Target, a DUF6950 domain-containing protein from Hyphomicrobiales: MLVTFLADLARRPFRWGECDCSLIIADWWRVNHGVDPAAHLRGTYADEPACEALLAREGGRRALVTRLATSVGALPTDTPSPGDFGVVSGGVVTEMPAIMTPDGKWAVKSRRGLIVFAPAEINASWRI

Starting nanobody: QVQLVESGGGLVQAGDSLRLACAASGITSSYYTMGWFRQAPGKEREYIARIYTVFGDTYYADSVKGRYTISRDNAKNTAYLQMNSLKPEDTANYYCAASLELPPYFEEEDVDYWGQGTQVTVSS

A model of the two together, with the target as the first chain:
């Protein structure tokens, strides 16, 4: 399930309010638990300025992901395992929503595609 | 230093097969994209095929679907392009390409590194 989800995520085009950097966490939760923590966000923004305005109101990506995770009762963890999700930083990304790969790296969805890397910091993480 | 080195080009007859290889070195990421583009004389460079490393998923341009197969030897960091049922219109300079990301469409703007090209000439 994890490998298939990540491969499909790589091939799907990035779309604000549908398949973007933040919504992949909600998609992954829905695949695993049948509940969409971001249902209220889908389709409410369609471009980068609208997404930035939403993020500013939410207090940033980390705050948004934390609120979504809390809303569905996701358990925080300091020792994430493959398939767990979180917010990571490193290289050219800062506080980006991410999913841990089978080999212990982290995948983020960007406008250019899926990026898989070893982050410098795991800002927060939760069990899937 | 990332380097992509193509090999396997040459002169063949219509209906023949040919296998191109692209050896990649200097890429430190395990997740990246390798692929092929070609440029016929007087034409713009066109996308042919790509493979996501690790996942192994392959994708093809409609112009070569069913005739070309992309594959990868993980141990050698080498991508291969098997070209079957070659036609004179397949004559082109073939370029290996790599992206450090996994783009959903493999366009020229997604390419981080290019090879030098290898010529394939298909005579009628």

The site on the target combined a helical face (Val3, Leu6, Ala7, Ala10, Arg11), the following loop (Arg12, Pro13), and strands and loops around Thr101 to Lys105 and Arg112 to Val116. Numbering is sequential along each chain and follows no antibody scheme. All structures and binding outcomes here were predicted, with no measured affinities behind them. Each variant was made from the best design so far, the incumbent.

The first variant carried P103L in CDR3, where the proline had only grazed target Ala10, Arg112 and Gly113. Predicted binding was stronger, and the edit was kept. The leucine rested against target Arg112, while new hydrogen bonds joined binder Tyr52 to the target's Arg11 backbone, and binder Glu101 to target Ser110 and the Gly113 backbone. Removing the rigid ring may have let the loop settle closer.

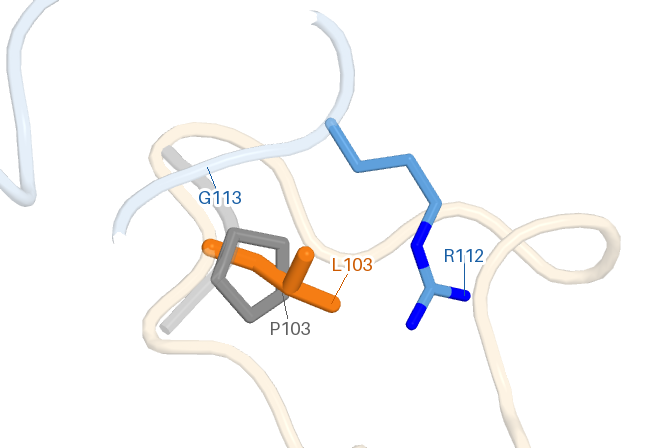
P103L beside target Arg112 and Gly113, with the old side chain gray, the new one orange and target residues blue. The close-ups each come from a single predicted structure, whose polar contacts are dashed; a bond that most other predictions lack is treated as absent in the text.

S29T/L103P/P104L altered a CDR1 serine that brushed target Val116, the leucine against target Arg112, and a proline lying on target Arg11, Arg12 and Pro13. The variant ranked far worse and could not be placed reliably on the target. Undoing the earlier gain probably contributed, though the edits could not be separated.

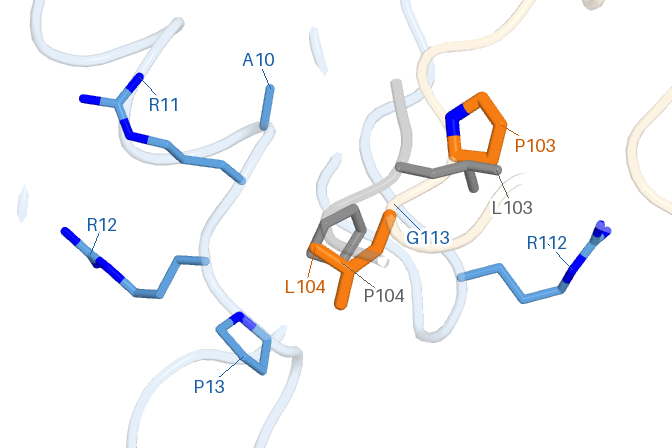
L103P/P104L with target Ala10 to Pro13, Arg112 and Gly113.

L102M replaced a CDR3 leucine that touched target Ala10 and Leu114 and shared a main-chain hydrogen bond with the latter. Predicted binding was reduced. Methionine kept the interactions with Leu114 but lost Ala10, suggesting that a branched side chain bridged this nonpolar patch better.

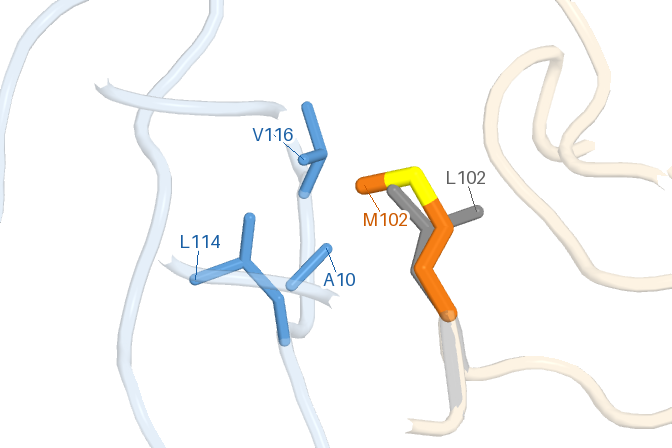
L102M among target Ala10, Leu114 and Val116.

L102Y put an aromatic ring in place of the same leucine, between target Ala10 and Leu114. This variant was predicted to bind much more weakly. The local contacts survived, and binder Asp57 gained a salt bridge to target Arg11, but binder Ser30 and Tyr52 lost hydrogen bonds and Tyr59 lost its packing. The larger ring may have displaced the other loops.

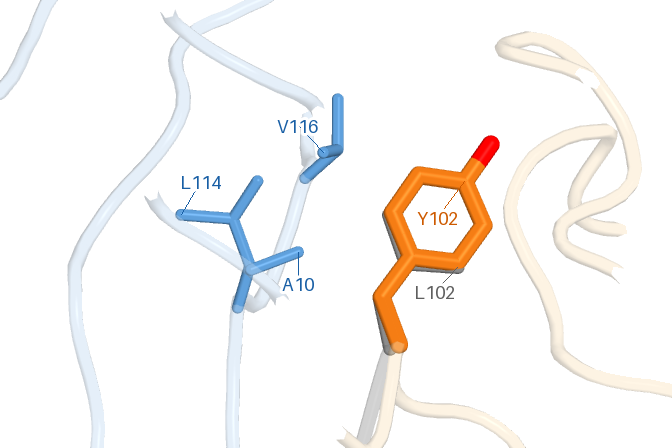
L102Y among target Ala10, Leu114 and Val116.

D57N neutralized a CDR2 aspartate that made only glancing contact with target Ala7. Predicted binding improved, making this the incumbent. Asparagine remained just as peripheral, while binder Ser99 gained a hydrogen bond to target Arg112 and binder Arg50 came near the like-charged target Arg11. These mixed changes did not clearly explain the gain.

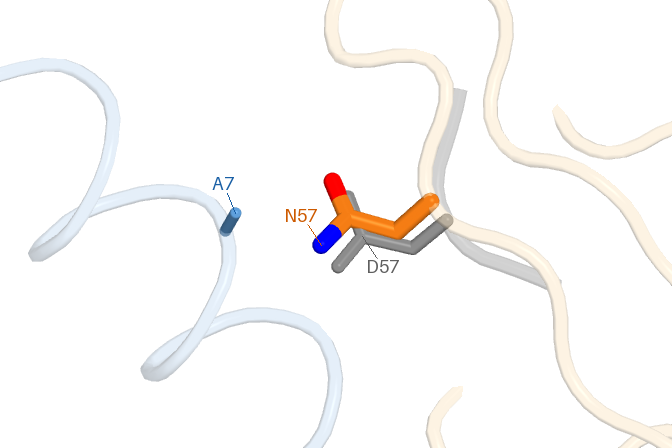
D57N near target Ala7.

Y52D removed a CDR2 tyrosine that lay against target Ala10 and hydrogen-bonded to the backbone of Ala10 and Arg11. The result was expected to be a far weaker binder. Aspartate held no lasting contact, and new contacts from binder Phe55 and Asn57 did not compensate. It was probably too short to reach the target backbone.

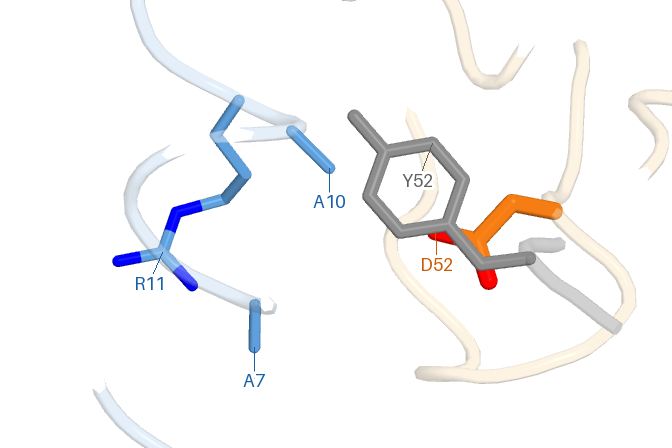
Y52D facing target Ala7, Ala10 and Arg11.

E101V exchanged a CDR3 glutamate that formed a salt bridge with target Arg112, touched Ile115, and hydrogen-bonded to Ser110 and the Gly113 backbone. Predicted binding was essentially unchanged, and the incumbent stayed. Valine nestled against target Arg112, Gly113 and Ile115, while binder Leu103 lost its contact. Nonpolar packing may have offset the polar bonds, whose benefit is reduced by the cost of shedding water.

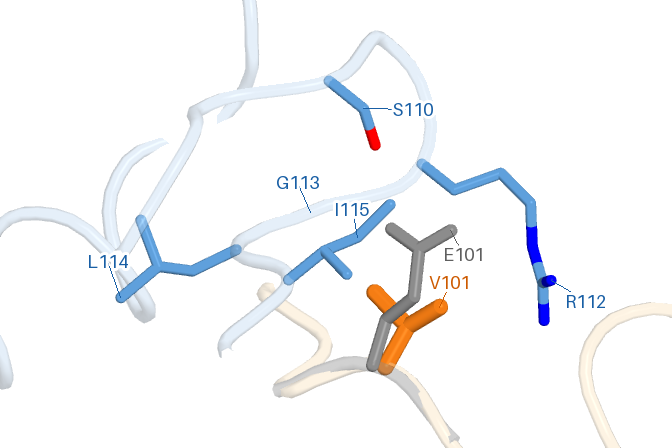
E101V with target Ser110 and Arg112 to Ile115.

Y105H substituted the CDR3 tyrosine resting on target Pro13. The variant ranked about the same and was not adopted. Histidine scarcely reached the proline, which suggested that this contact contributed little.

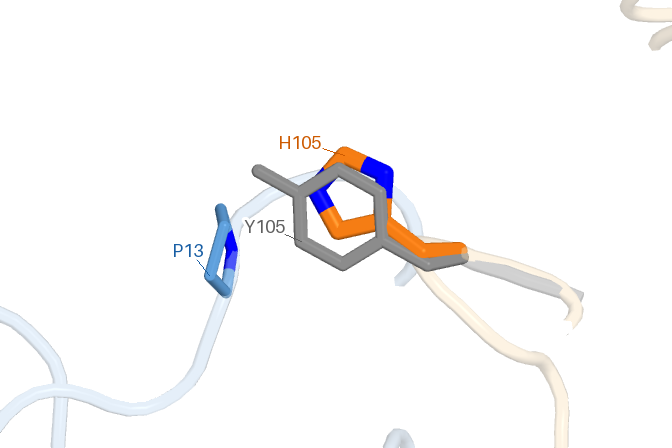
Y105H beside target Pro13.

Y52E returned to the tyrosine bonded to the backbone of target Ala10 and Arg11. Predicted binding was much weaker. Glutamate only skimmed Ala10, so a longer acid apparently could not replace the ring and its hydroxyl either.

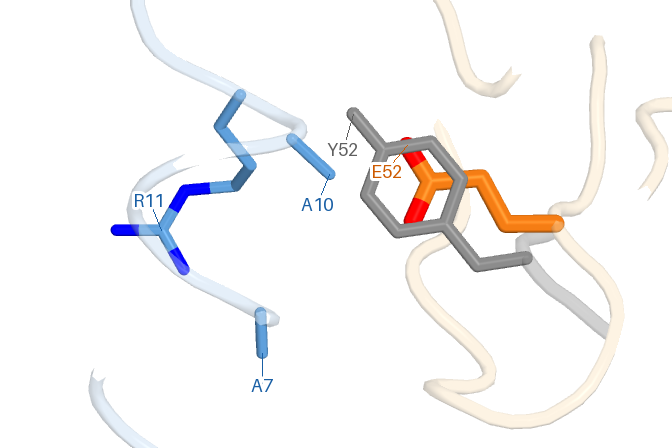
Y52E facing target Ala7, Ala10 and Arg11.

Y31F/Y52W/E101G changed that tyrosine again, together with the glutamate paired with target Arg112 and a CDR1 tyrosine that hydrogen-bonded to target Asp103 and touched Lys105 and Val116. It ranked far below the incumbent, with no dependable model of the complex. Lost hydroxyls, added bulk or a more flexible CDR3 could each have been responsible.

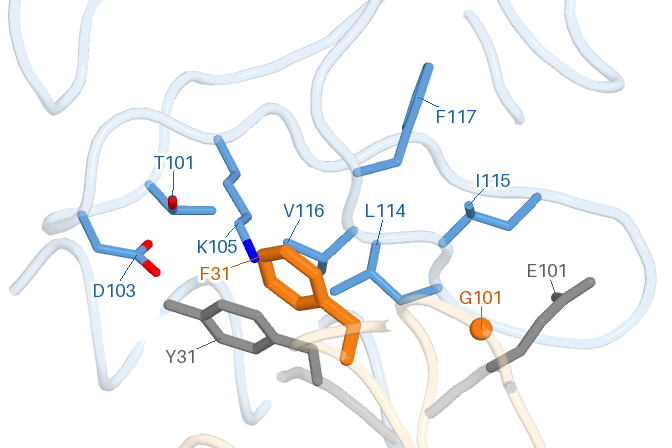
Y31F/E101G laid onto the earlier design's pose, with target Thr101, Asp103, Lys105 and Leu114 to Phe117.

T53W/Y59F/E101V combined edits at a CDR2 threonine without persistent target contact, a CDR2 tyrosine against target Arg11, and the glutamate paired with target Arg112. The variant was predicted to bind more tightly and became the incumbent. Binder Trp53 made no stable contact, Phe59 stayed on target Arg11, and Val101 met target Arg112, Gly113 and Ile115. Binder Tyr31 gained packing and a hydrogen bond with target Thr101, and binder Tyr52 settled against Arg11, although binder Ser30 and Leu103 lost contacts. Since E101V alone had been neutral, the gain probably needed at least one CDR2 edit, but neither was isolated.

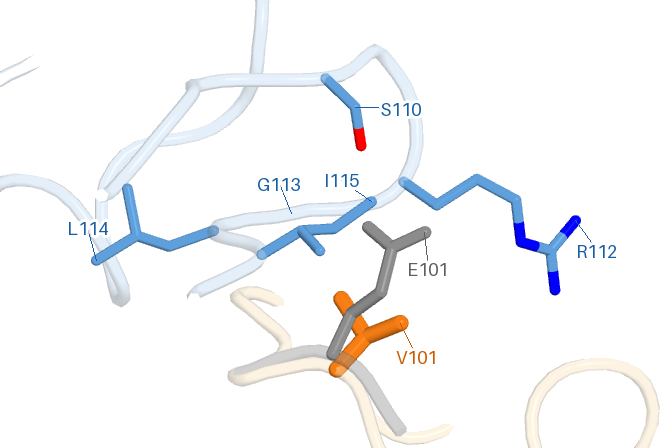
The E101V edit of this variant, with target Ser110 and Arg112 to Ile115.

F55N replaced the CDR2 phenylalanine covering target Val3, Leu6 and Ala7. Predicted binding was sharply reduced. Asparagine only brushed Ala7, and binder Tyr31 and Tyr52 lost hydrogen bonds to target Thr101 and Arg11, respectively. A small amide presumably left the hydrophobic helix face uncovered.

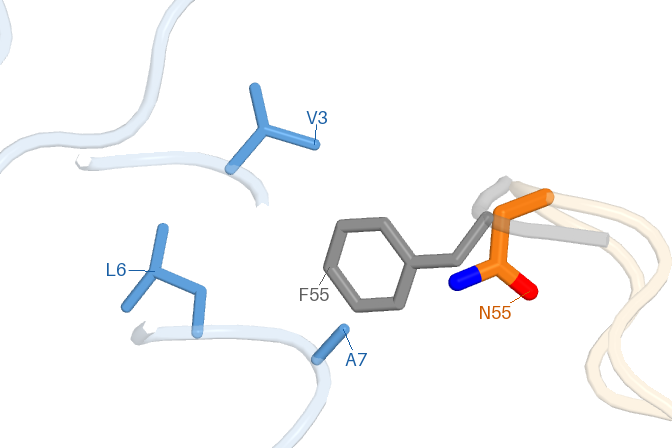
F55N at target Val3, Leu6 and Ala7.

With F55S, serine took the place of the same ring on target Val3, Leu6 and Ala7. This too ranked far worse. Only a faint contact with Ala7 remained at that position, again pointing to a need for nonpolar bulk.

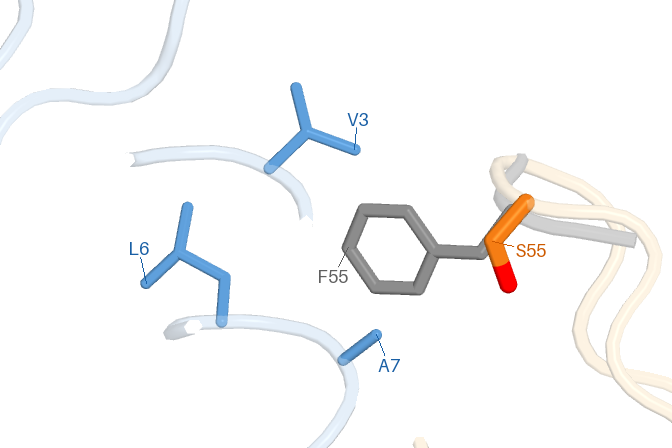
F55S at target Val3, Leu6 and Ala7.

L102G removed the side chain lying between target Ala10 and Leu114. Predicted binding was far weaker, and no reliable bound arrangement emerged. Glycine can still form main-chain hydrogen bonds, so lost packing or added flexibility was the likelier cause.

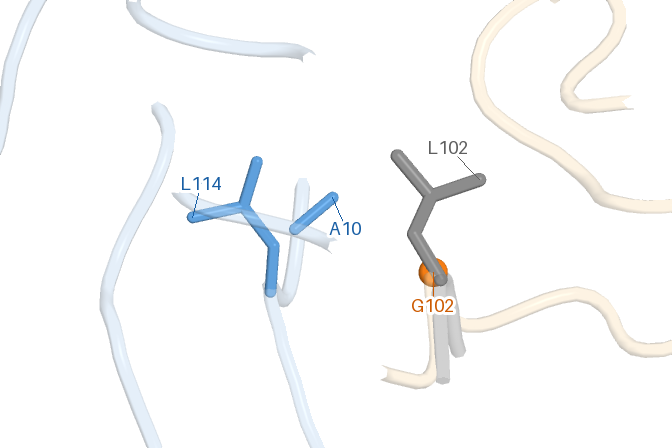
L102G with target Ala10 and Leu114.

F55Y/Y105H/E109Y edited the ring on the target helix, the tyrosine on target Pro13, and a CDR3 glutamate with no regular partner on the target. The variant was expected to be a weaker binder. Binder Tyr55 kept the helix contacts, His105 hardly met Pro13, Tyr109 stayed unengaged, and Tyr31 lost its hydrogen bond to target Thr101. Y105H had been neutral earlier, so a hydroxyl on the nonpolar patch was a plausible cost, though E109Y could not be excluded.

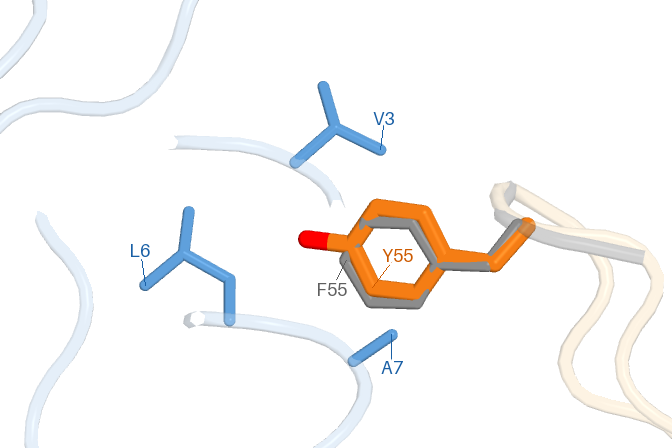
F55Y at target Val3, Leu6 and Ala7.

F55L/P104W/Y105W replaced the phenylalanine on target Val3, Leu6 and Ala7, the proline on target Arg11 and Pro13, and the neighboring tyrosine on Pro13. It was predicted to bind far more weakly. Binder Trp104 spread over target Arg11 to Pro13 and Arg112 and hydrogen-bonded to the backbone of target Arg111 and Arg112. However, binder Leu55 reached only Ala7, and Trp105 had no consistent contact. The added contacts apparently could not make up for losses elsewhere.

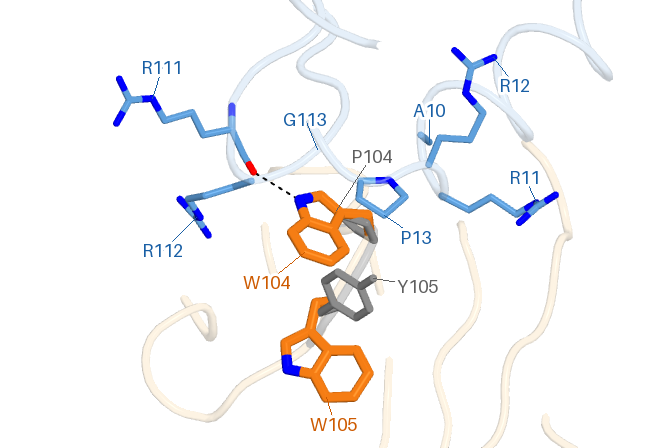
P104W/Y105W with target Ala10 to Pro13 and Arg111 to Gly113.

The best design overall carried T53W/D57N/Y59F/E101V/P103L. It ranked far better than the starting nanobody, and its interface was modelled with confidence.

Final sequence: QVQLVESGGGLVQAGDSLRLACAASGITSSYYTMGWFRQAPGKEREYIARIYWVFGNTFYADSVKGRYTISRDNAKNTAYLQMNSLKPEDTANYYCAASLVLLPYFEEEDVDYWGQGTQVTVSS

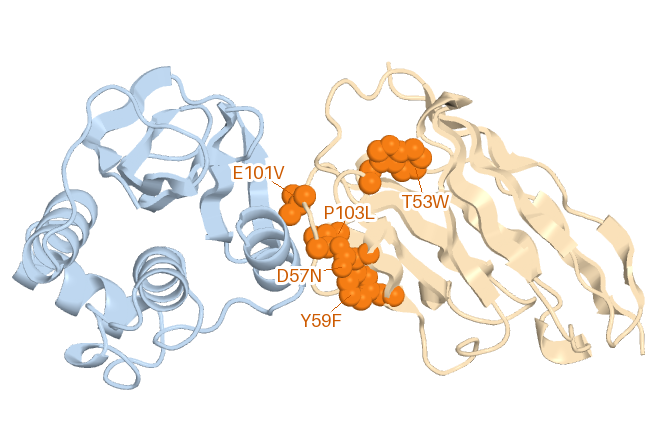
The final complex, with the target pale blue, the binder pale orange and side chains that differ from the start as orange spheres.

The predictions favored an interface resting on binder positions 52, 55 and 102. Tyrosine at 52 reached the backbone of target Ala10 and Arg11, phenylalanine at 55 covered the hydrophobic helix face, and leucine at 102 bridged target Ala10 and Leu114 while bonding to the strand's main chain. Binder Tyr31 near target Thr101 and Asp103, Phe59 on target Arg11, and Pro104 on target Arg11 and Pro13 added support, though none was tested alone. Neither was the salt bridge from binder Asp110 to target Arg112.

Elsewhere on the binder, the predictions preferred leucine to proline at 103 and asparagine to aspartate at 57, and accepted glutamate or valine at 101 and tyrosine or histidine at 105. They disfavored acids at 52, small polar residues at 55, and glycine, tyrosine or, less severely, methionine at 102. Despite the site's many arginines, well-fitted nonpolar side chains and hydrogen bonds to the target backbone appeared to matter more than negative charge.